User: The target is Host factor-I protein Hfq from Cyanobacteriota.

Target sequence: MAIEMDTSLPSIRFLQQYVKEHTPLELQTTTGDRLIGRIAWQDPIYFCLLDDEGHQYLVNRQLVVYVKPVTAPNEG

Starting antibody Fv: VH: QITLKESGPTLVKPTQTLTLTCSFSGFSLNNRKVGVGWIRQPPGKALEWLALILHNDHELHTTSLKTRLTISKDTSKNQVVLTMTNMDPVDTATYYCARFDKGSSWFFFSADIWGQGTTVTVSS VL: ELVLTQPPSVSAAPGQKVTISCSGSSSSMKYAFISWYQQLPGTAPKLLIYDVNKRPSGIPDRFSGSKSGTSATLGITGLQTGDEADYYCGTTDPATWGWVFGGGTELTVL

Reply: Every structure and outcome here is computed, so the verdicts describe predicted interface quality, with no experiment behind them.

User: I number each chain sequentially, with H: for heavy, L: for light and no prefix for Hfq. L:N53 hydrogen-bonds to E75. What does L:N53→Y do?

Reply: The variant is a comparable predicted binder, so the start remains the parent sequence. Tyrosine rests against P73 and E75, and that packing may just offset the lost hydrogen bond.

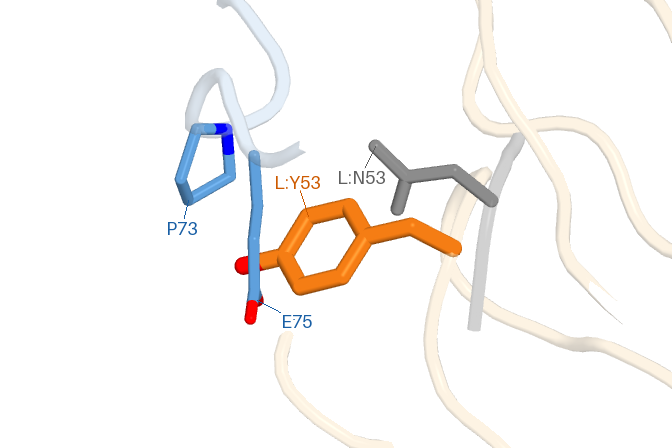
L:N53→Y beside P73 and E75, with the old side chain gray, the new one orange and target residues blue. Only one of the repeated predictions is pictured each time, with dashes for its possible hydrogen bonds; the description keeps to bonds found in a majority of the models.

User: H:R32 forms a salt bridge with E53, and L:D51 grazes P73. What about H:R32→K with L:D51→L?

Reply: Predicted binding is about the same, and the parent sequence stays. Lysine hardly reaches E53, while leucine settles against P73, so a loss and a gain may cancel.

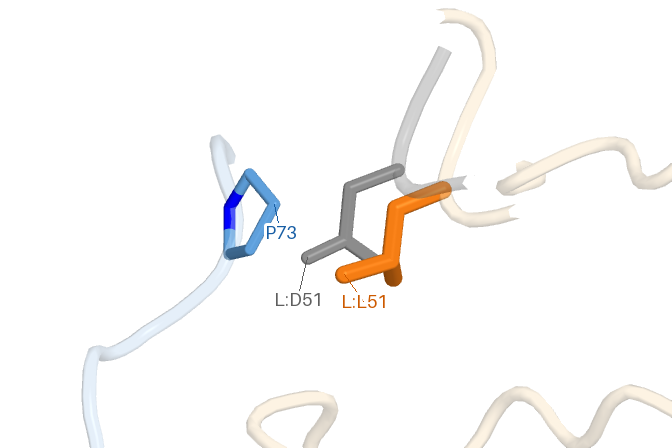
L:D51→L next to P73.

User: In the third heavy-chain loop, H:W106 lies against I36, and H:F107 against P24, I36, D52 and V70. How does H:W106→G with H:F107→I fare?

Reply: This is a far better predicted binder and becomes the parent sequence. Glycine makes no lasting contact, and isoleucine keeps only I36 and D52, so the contacts don't explain the gain. Shedding bulk may let the loop sit more comfortably, but neither mutation can be credited alone.

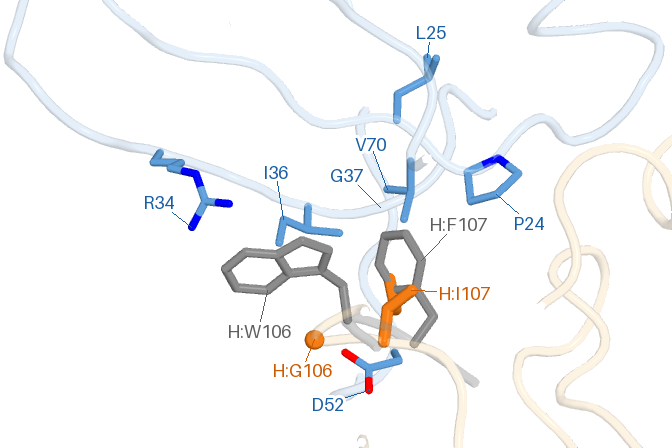
H:W106→G and H:F107→I near P24, I36, D52 and V70.

User: H:F109 brushes D52. L:W97 covers G37, R38, D51 and D52 and hydrogen-bonds to the backbone of L50 and D51. What follows from H:F109→R plus L:W97→F?

Reply: The pair gives a better predicted binder, and both mutations carry forward. Arginine has no steady target contact. Phenylalanine gives up the hydrogen bonds but packs against the same patch, including L50. Elsewhere, H:L54 gains D52 and H:I107 gains P24, while H:F108 loses its packing with P24 and L:S27 with E21. The loops seem to resettle, which either mutation could cause.

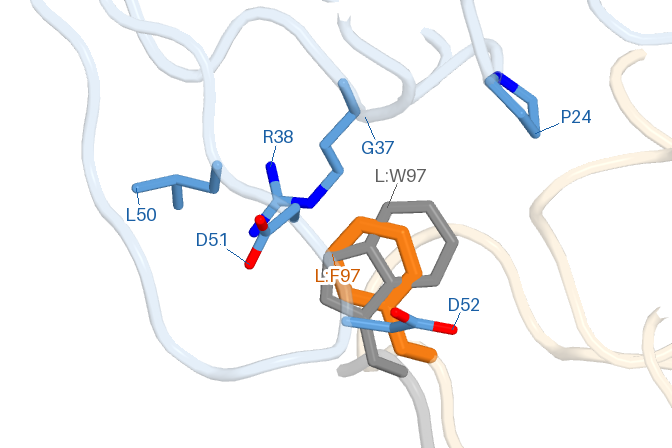
L:W97→F among G37, R38, L50, D51 and D52.

User: L:A32 only skims A72, while L:F97 now occupies that patch around R38 and D51. What of L:A32→F with L:F97→R?

Reply: It is a far poorer predicted binder, so the parent sequence stands. No reliable pose emerges from which to read contacts. Arginine may fit badly where a flat ring lies, especially beside the positive R38, though the added bulk at L:32 could also matter.

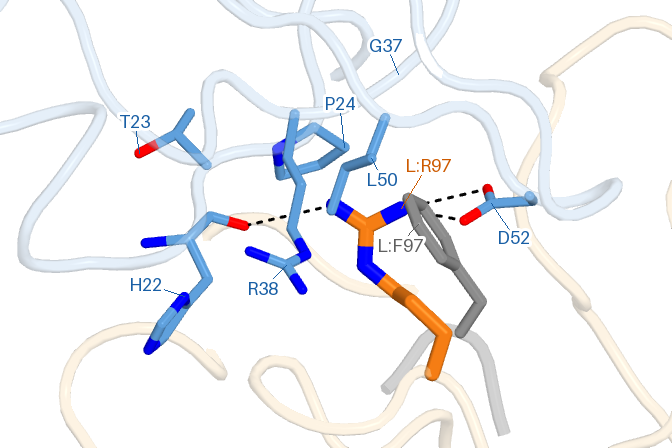
L:F97→R with G37, R38, L50 and D52.

User: H:F108 has just a glancing contact with D52. Does H:F108→A matter?

Reply: The variant is neither a better nor a poorer predicted binder, and it is not kept. Alanine also grazes D52, H:R32 adds packing with E53, and L:F97 loses G37. The ring at H:108 appears dispensable.

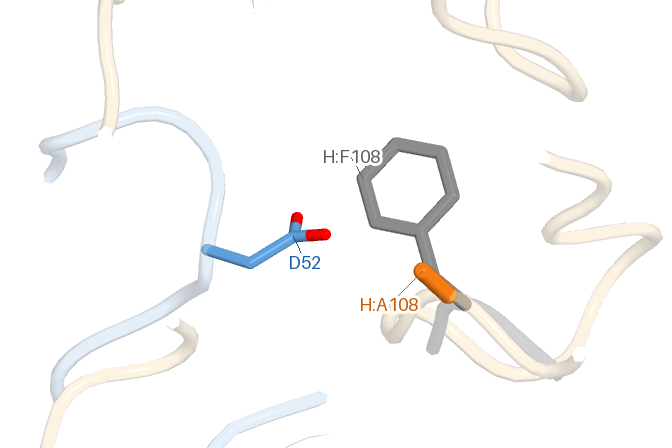
H:F108→A near D52.

User: L:V52 lightly touches A72 and P73. Suppose L:V52→F comes with L:F97→K, replacing the ring against G37, R38 and L50 through D52?

Reply: That makes a much poorer predicted binder, and both mutations are dropped. Its placement on Hfq is too uncertain to describe. A flexible, charged lysine probably cannot replace aromatic packing, even with two aspartates nearby, but its effect isn't separated from that of L:V52→F.

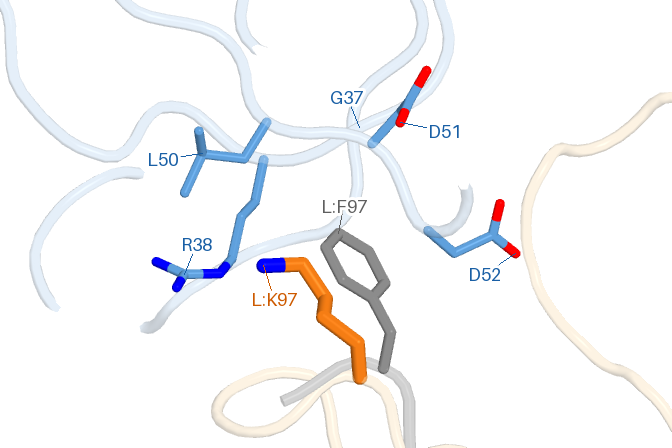
L:F97→K, overlaid on the parent's pose, with G37, R38, L50, D51 and D52.

User: H:H55 packs against E53 and hydrogen-bonds to it. How about H:H55→R, together with L:F97→H on the same patch as before?

Reply: The result is a far poorer predicted binder, leaving the parent sequence unchanged. Arginine forms a salt bridge with E53, and H:N56 adds packing there. Histidine hydrogen-bonds to the D51 backbone and touches D51 and D52, but loses G37, R38 and L50. That lost coverage plausibly outweighs the new polar contacts, although the arginine may carry its own cost.

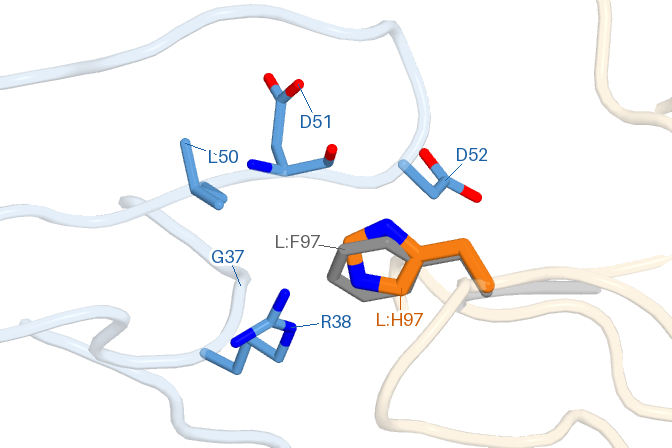
L:F97→H beside G37, R38, L50, D51 and D52.

User: H:R32 pairs with E53, and L:F33 lies along V70, T71 and A72. What happens with H:R32→W and L:F33→M?

Reply: They yield a poorer predicted binder and are set aside. Tryptophan scarcely meets E53, and methionine holds only T71. L:S27 also loses a hydrogen bond to E21, and L:Y31 its contact with T71. Both the missing charge pair and the thinner packing could contribute.

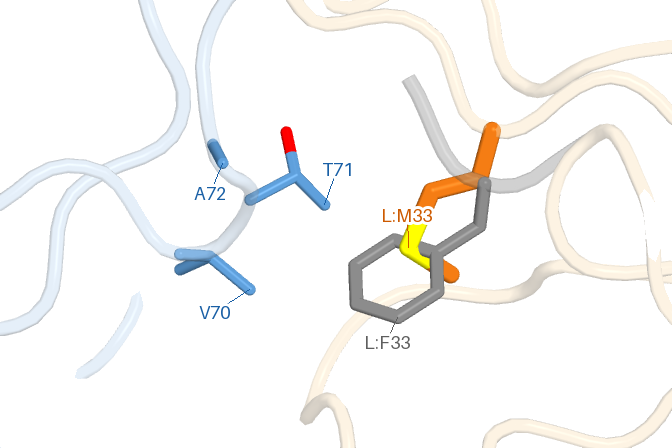
L:F33→M alongside V70, T71 and A72.

User: H:N56 hydrogen-bonds to the backbone of E53. What does H:N56→H do on its own?

Reply: This single mutation produces a far poorer predicted binder, so asparagine stays. Histidine loses the bond and only grazes E53. H:L54 and H:H55 stop packing against E53, and L:F97 against G37. The compact amide likely has the reach and geometry to hold this loop in place, which the larger ring cannot copy.

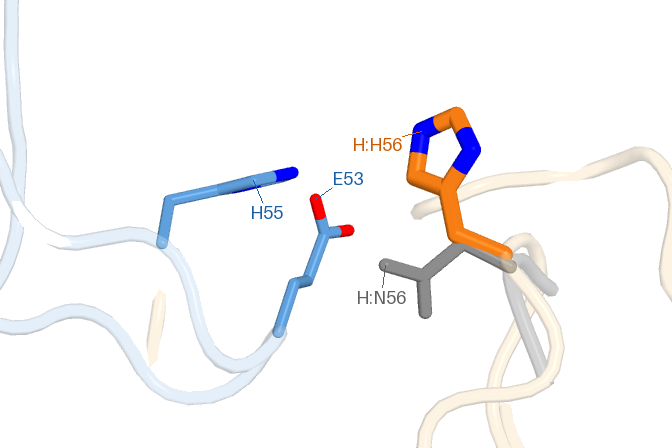
H:N56→H near the target's E53 and H55.

User: H:L54 rests on D52 and E53, beside the salt bridge from H:R32 to E53. And if H:R32→Q joins H:L54→G?

Reply: The variant is a poorer predicted binder than the parent sequence, which is retained. Neither new residue keeps a steady contact, though H:N56 gains packing with E53. Removing both a positive charge and a nonpolar side chain probably leaves this acidic loop less well held.

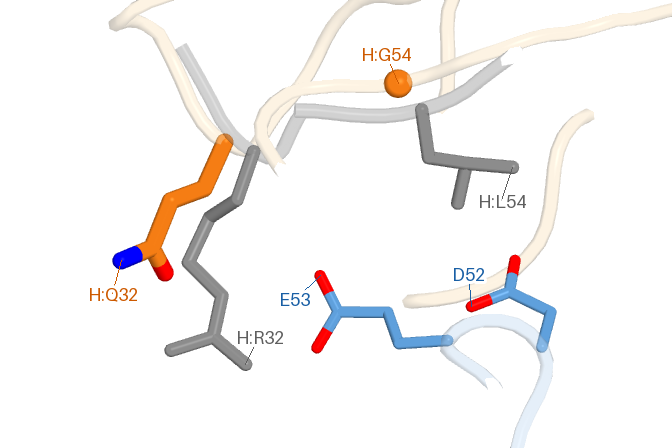
H:R32→Q and H:L54→G by D52 and E53.

User: L:S28 just reaches E21, and L:F97 still covers G37, R38 and L50 through D52. What about L:S28→R with L:F97→R?

Reply: This is a much poorer predicted binder, and neither mutation is adopted. Again there is no trustworthy pose. Arginine or lysine at L:97 gives this result with three different partner mutations, which points to that position as the likely cause.

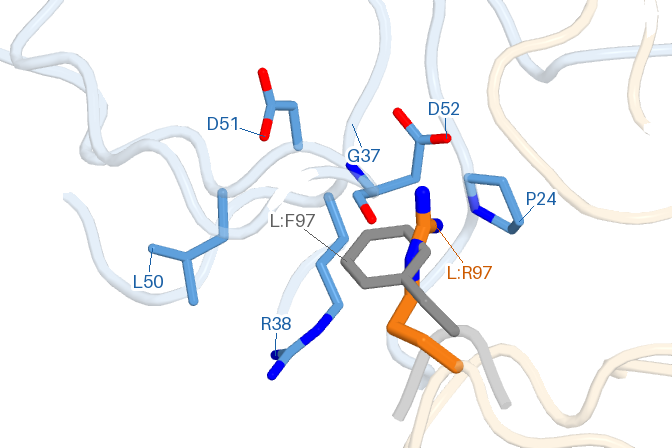
L:F97→R amid P24, G37, R38, L50, D51 and D52.

User: L:P94 sits against H22 and P24, and its backbone hydrogen-bonds to R38. How does L:P94→T compare?

Reply: Threonine makes a better predicted binder, which becomes the parent sequence. It preserves the P24 packing and the bond to R38, and now hydrogen-bonds to the H22 backbone. The gain probably comes from adding a polar link while staying small enough to fit.

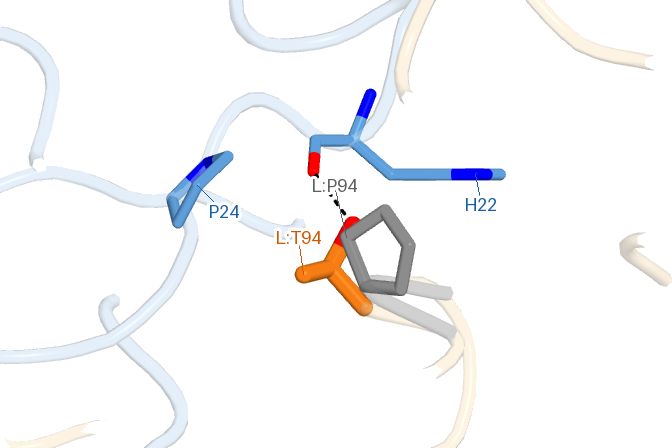
L:P94→T next to H22 and P24.

User: H:S104 brushes R34. What if H:S104→R accompanies L:F97→W, returning tryptophan to the patch around R38 and D51?

Reply: It comes out as a similar predicted binder, so the parent sequence holds. Arginine finds no stable partner. Tryptophan regains its bonds to the L50 and D51 backbone but lacks the L50 packing, and H:I107 loses I36. Either aromatic seems acceptable at L:97, which cautions against crediting the earlier gain to phenylalanine alone.

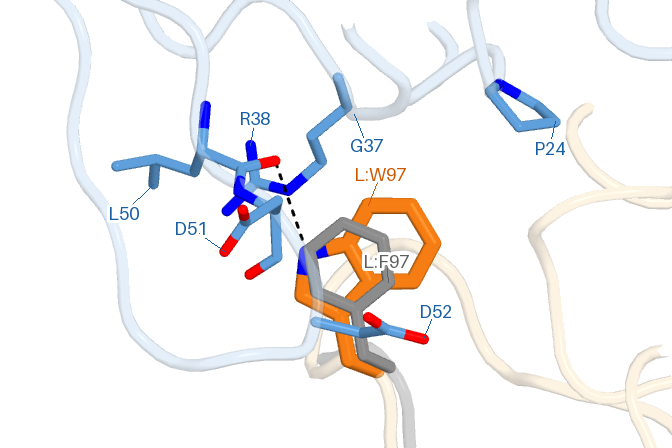
L:F97→W with G37, R38, L50, D51 and D52.

User: H:L60 skims D52, while L:T94 bonds to H22 and R38 and touches P24. What do H:L60→W and L:T94→V do?

Reply: Together they give a far poorer predicted binder and are discarded. Tryptophan packs against D52 and hydrogen-bonds to its backbone. Valine touches P24 and R38 and keeps the backbone bond to R38, but loses the one to H22. H:I107 also loses I36, and L:F97 loses G37. Valine resembles threonine but has no hydroxyl, which may matter, though the bulky tryptophan could also be displacing the neighboring loops.

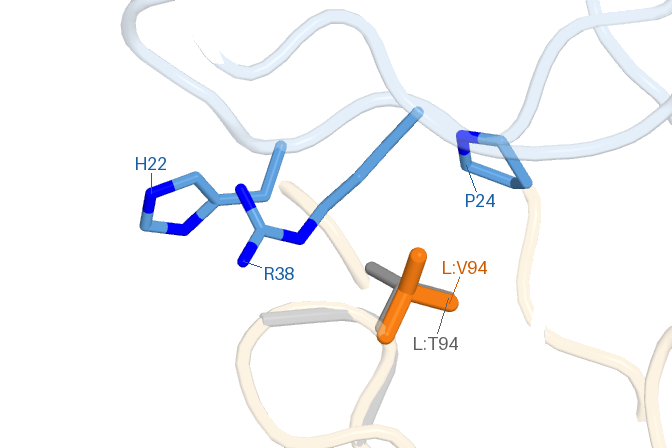
L:T94→V beside H22, P24 and R38.

User: H:L54 contacts D52 and E53, and L:K54 grazes P73. What comes of H:L54→F with L:K54→Q?

Reply: A poorer predicted binder results, and the parent sequence stays. Phenylalanine touches the same two residues, and glutamine has no lasting contact. These small differences don't explain the decline.

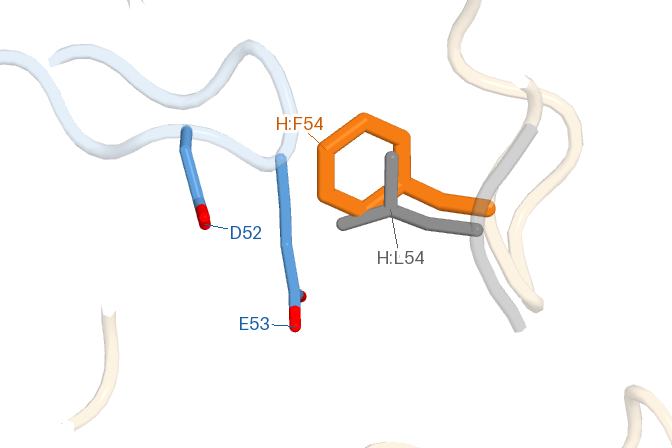
H:L54→F against D52 and E53.

User: Which sequence is best overall, and what does this target want from a binder?

Reply: The best carries H:W106→G, H:F107→I, H:F109→R, L:P94→T and L:W97→F. It is a far better predicted binder than the start, with a confidently modelled interface.

Final sequence: VH: QITLKESGPTLVKPTQTLTLTCSFSGFSLNNRKVGVGWIRQPPGKALEWLALILHNDHELHTTSLKTRLTISKDTSKNQVVLTMTNMDPVDTATYYCARFDKGSSGIFRSADIWGQGTTVTVSS VL: ELVLTQPPSVSAAPGQKVTISCSGSSSSMKYAFISWYQQLPGTAPKLLIYDVNKRPSGIPDRFSGSKSGTSATLGITGLQTGDEADYYCGTTDTATFGWVFGGGTELTVL

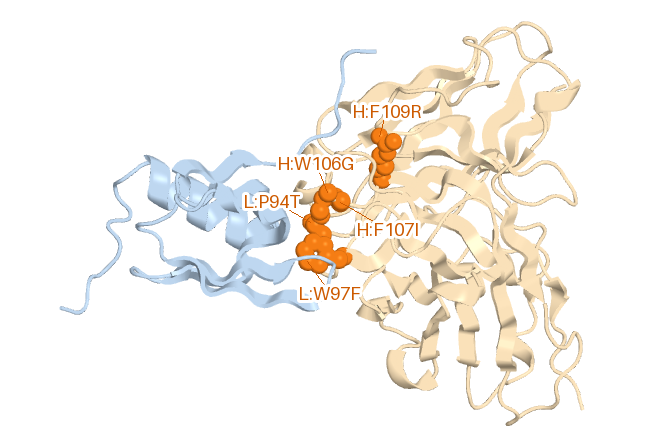
The final complex, with Hfq pale blue, the binder pale orange and side chains that differ from the start as orange spheres.

The predictions favor surrounding the acidic D52 and E53 with positive charges at H:R32 and H:K102, packing from H:L54, H:H55 and H:H58, and especially an asparagine at H:56 to bond with the target backbone. Near P24 and I36, they prefer glycine and isoleucine at H:106 and H:107, taken together, over two large aromatics.

On the light chain, they favor phenylalanine or tryptophan at L:97 and a small hydrogen-bonding threonine at L:94, with the backbones of L:T94 and L:A95 holding R38. The rings of L:Y31 and L:F33 cover the stretch from P69 to A72.

They argue against histidine at H:56 and, on evidence from paired mutations only, against arginine, lysine or histidine at L:97, removing the charge at H:32, or replacing H:L54 with glycine or phenylalanine.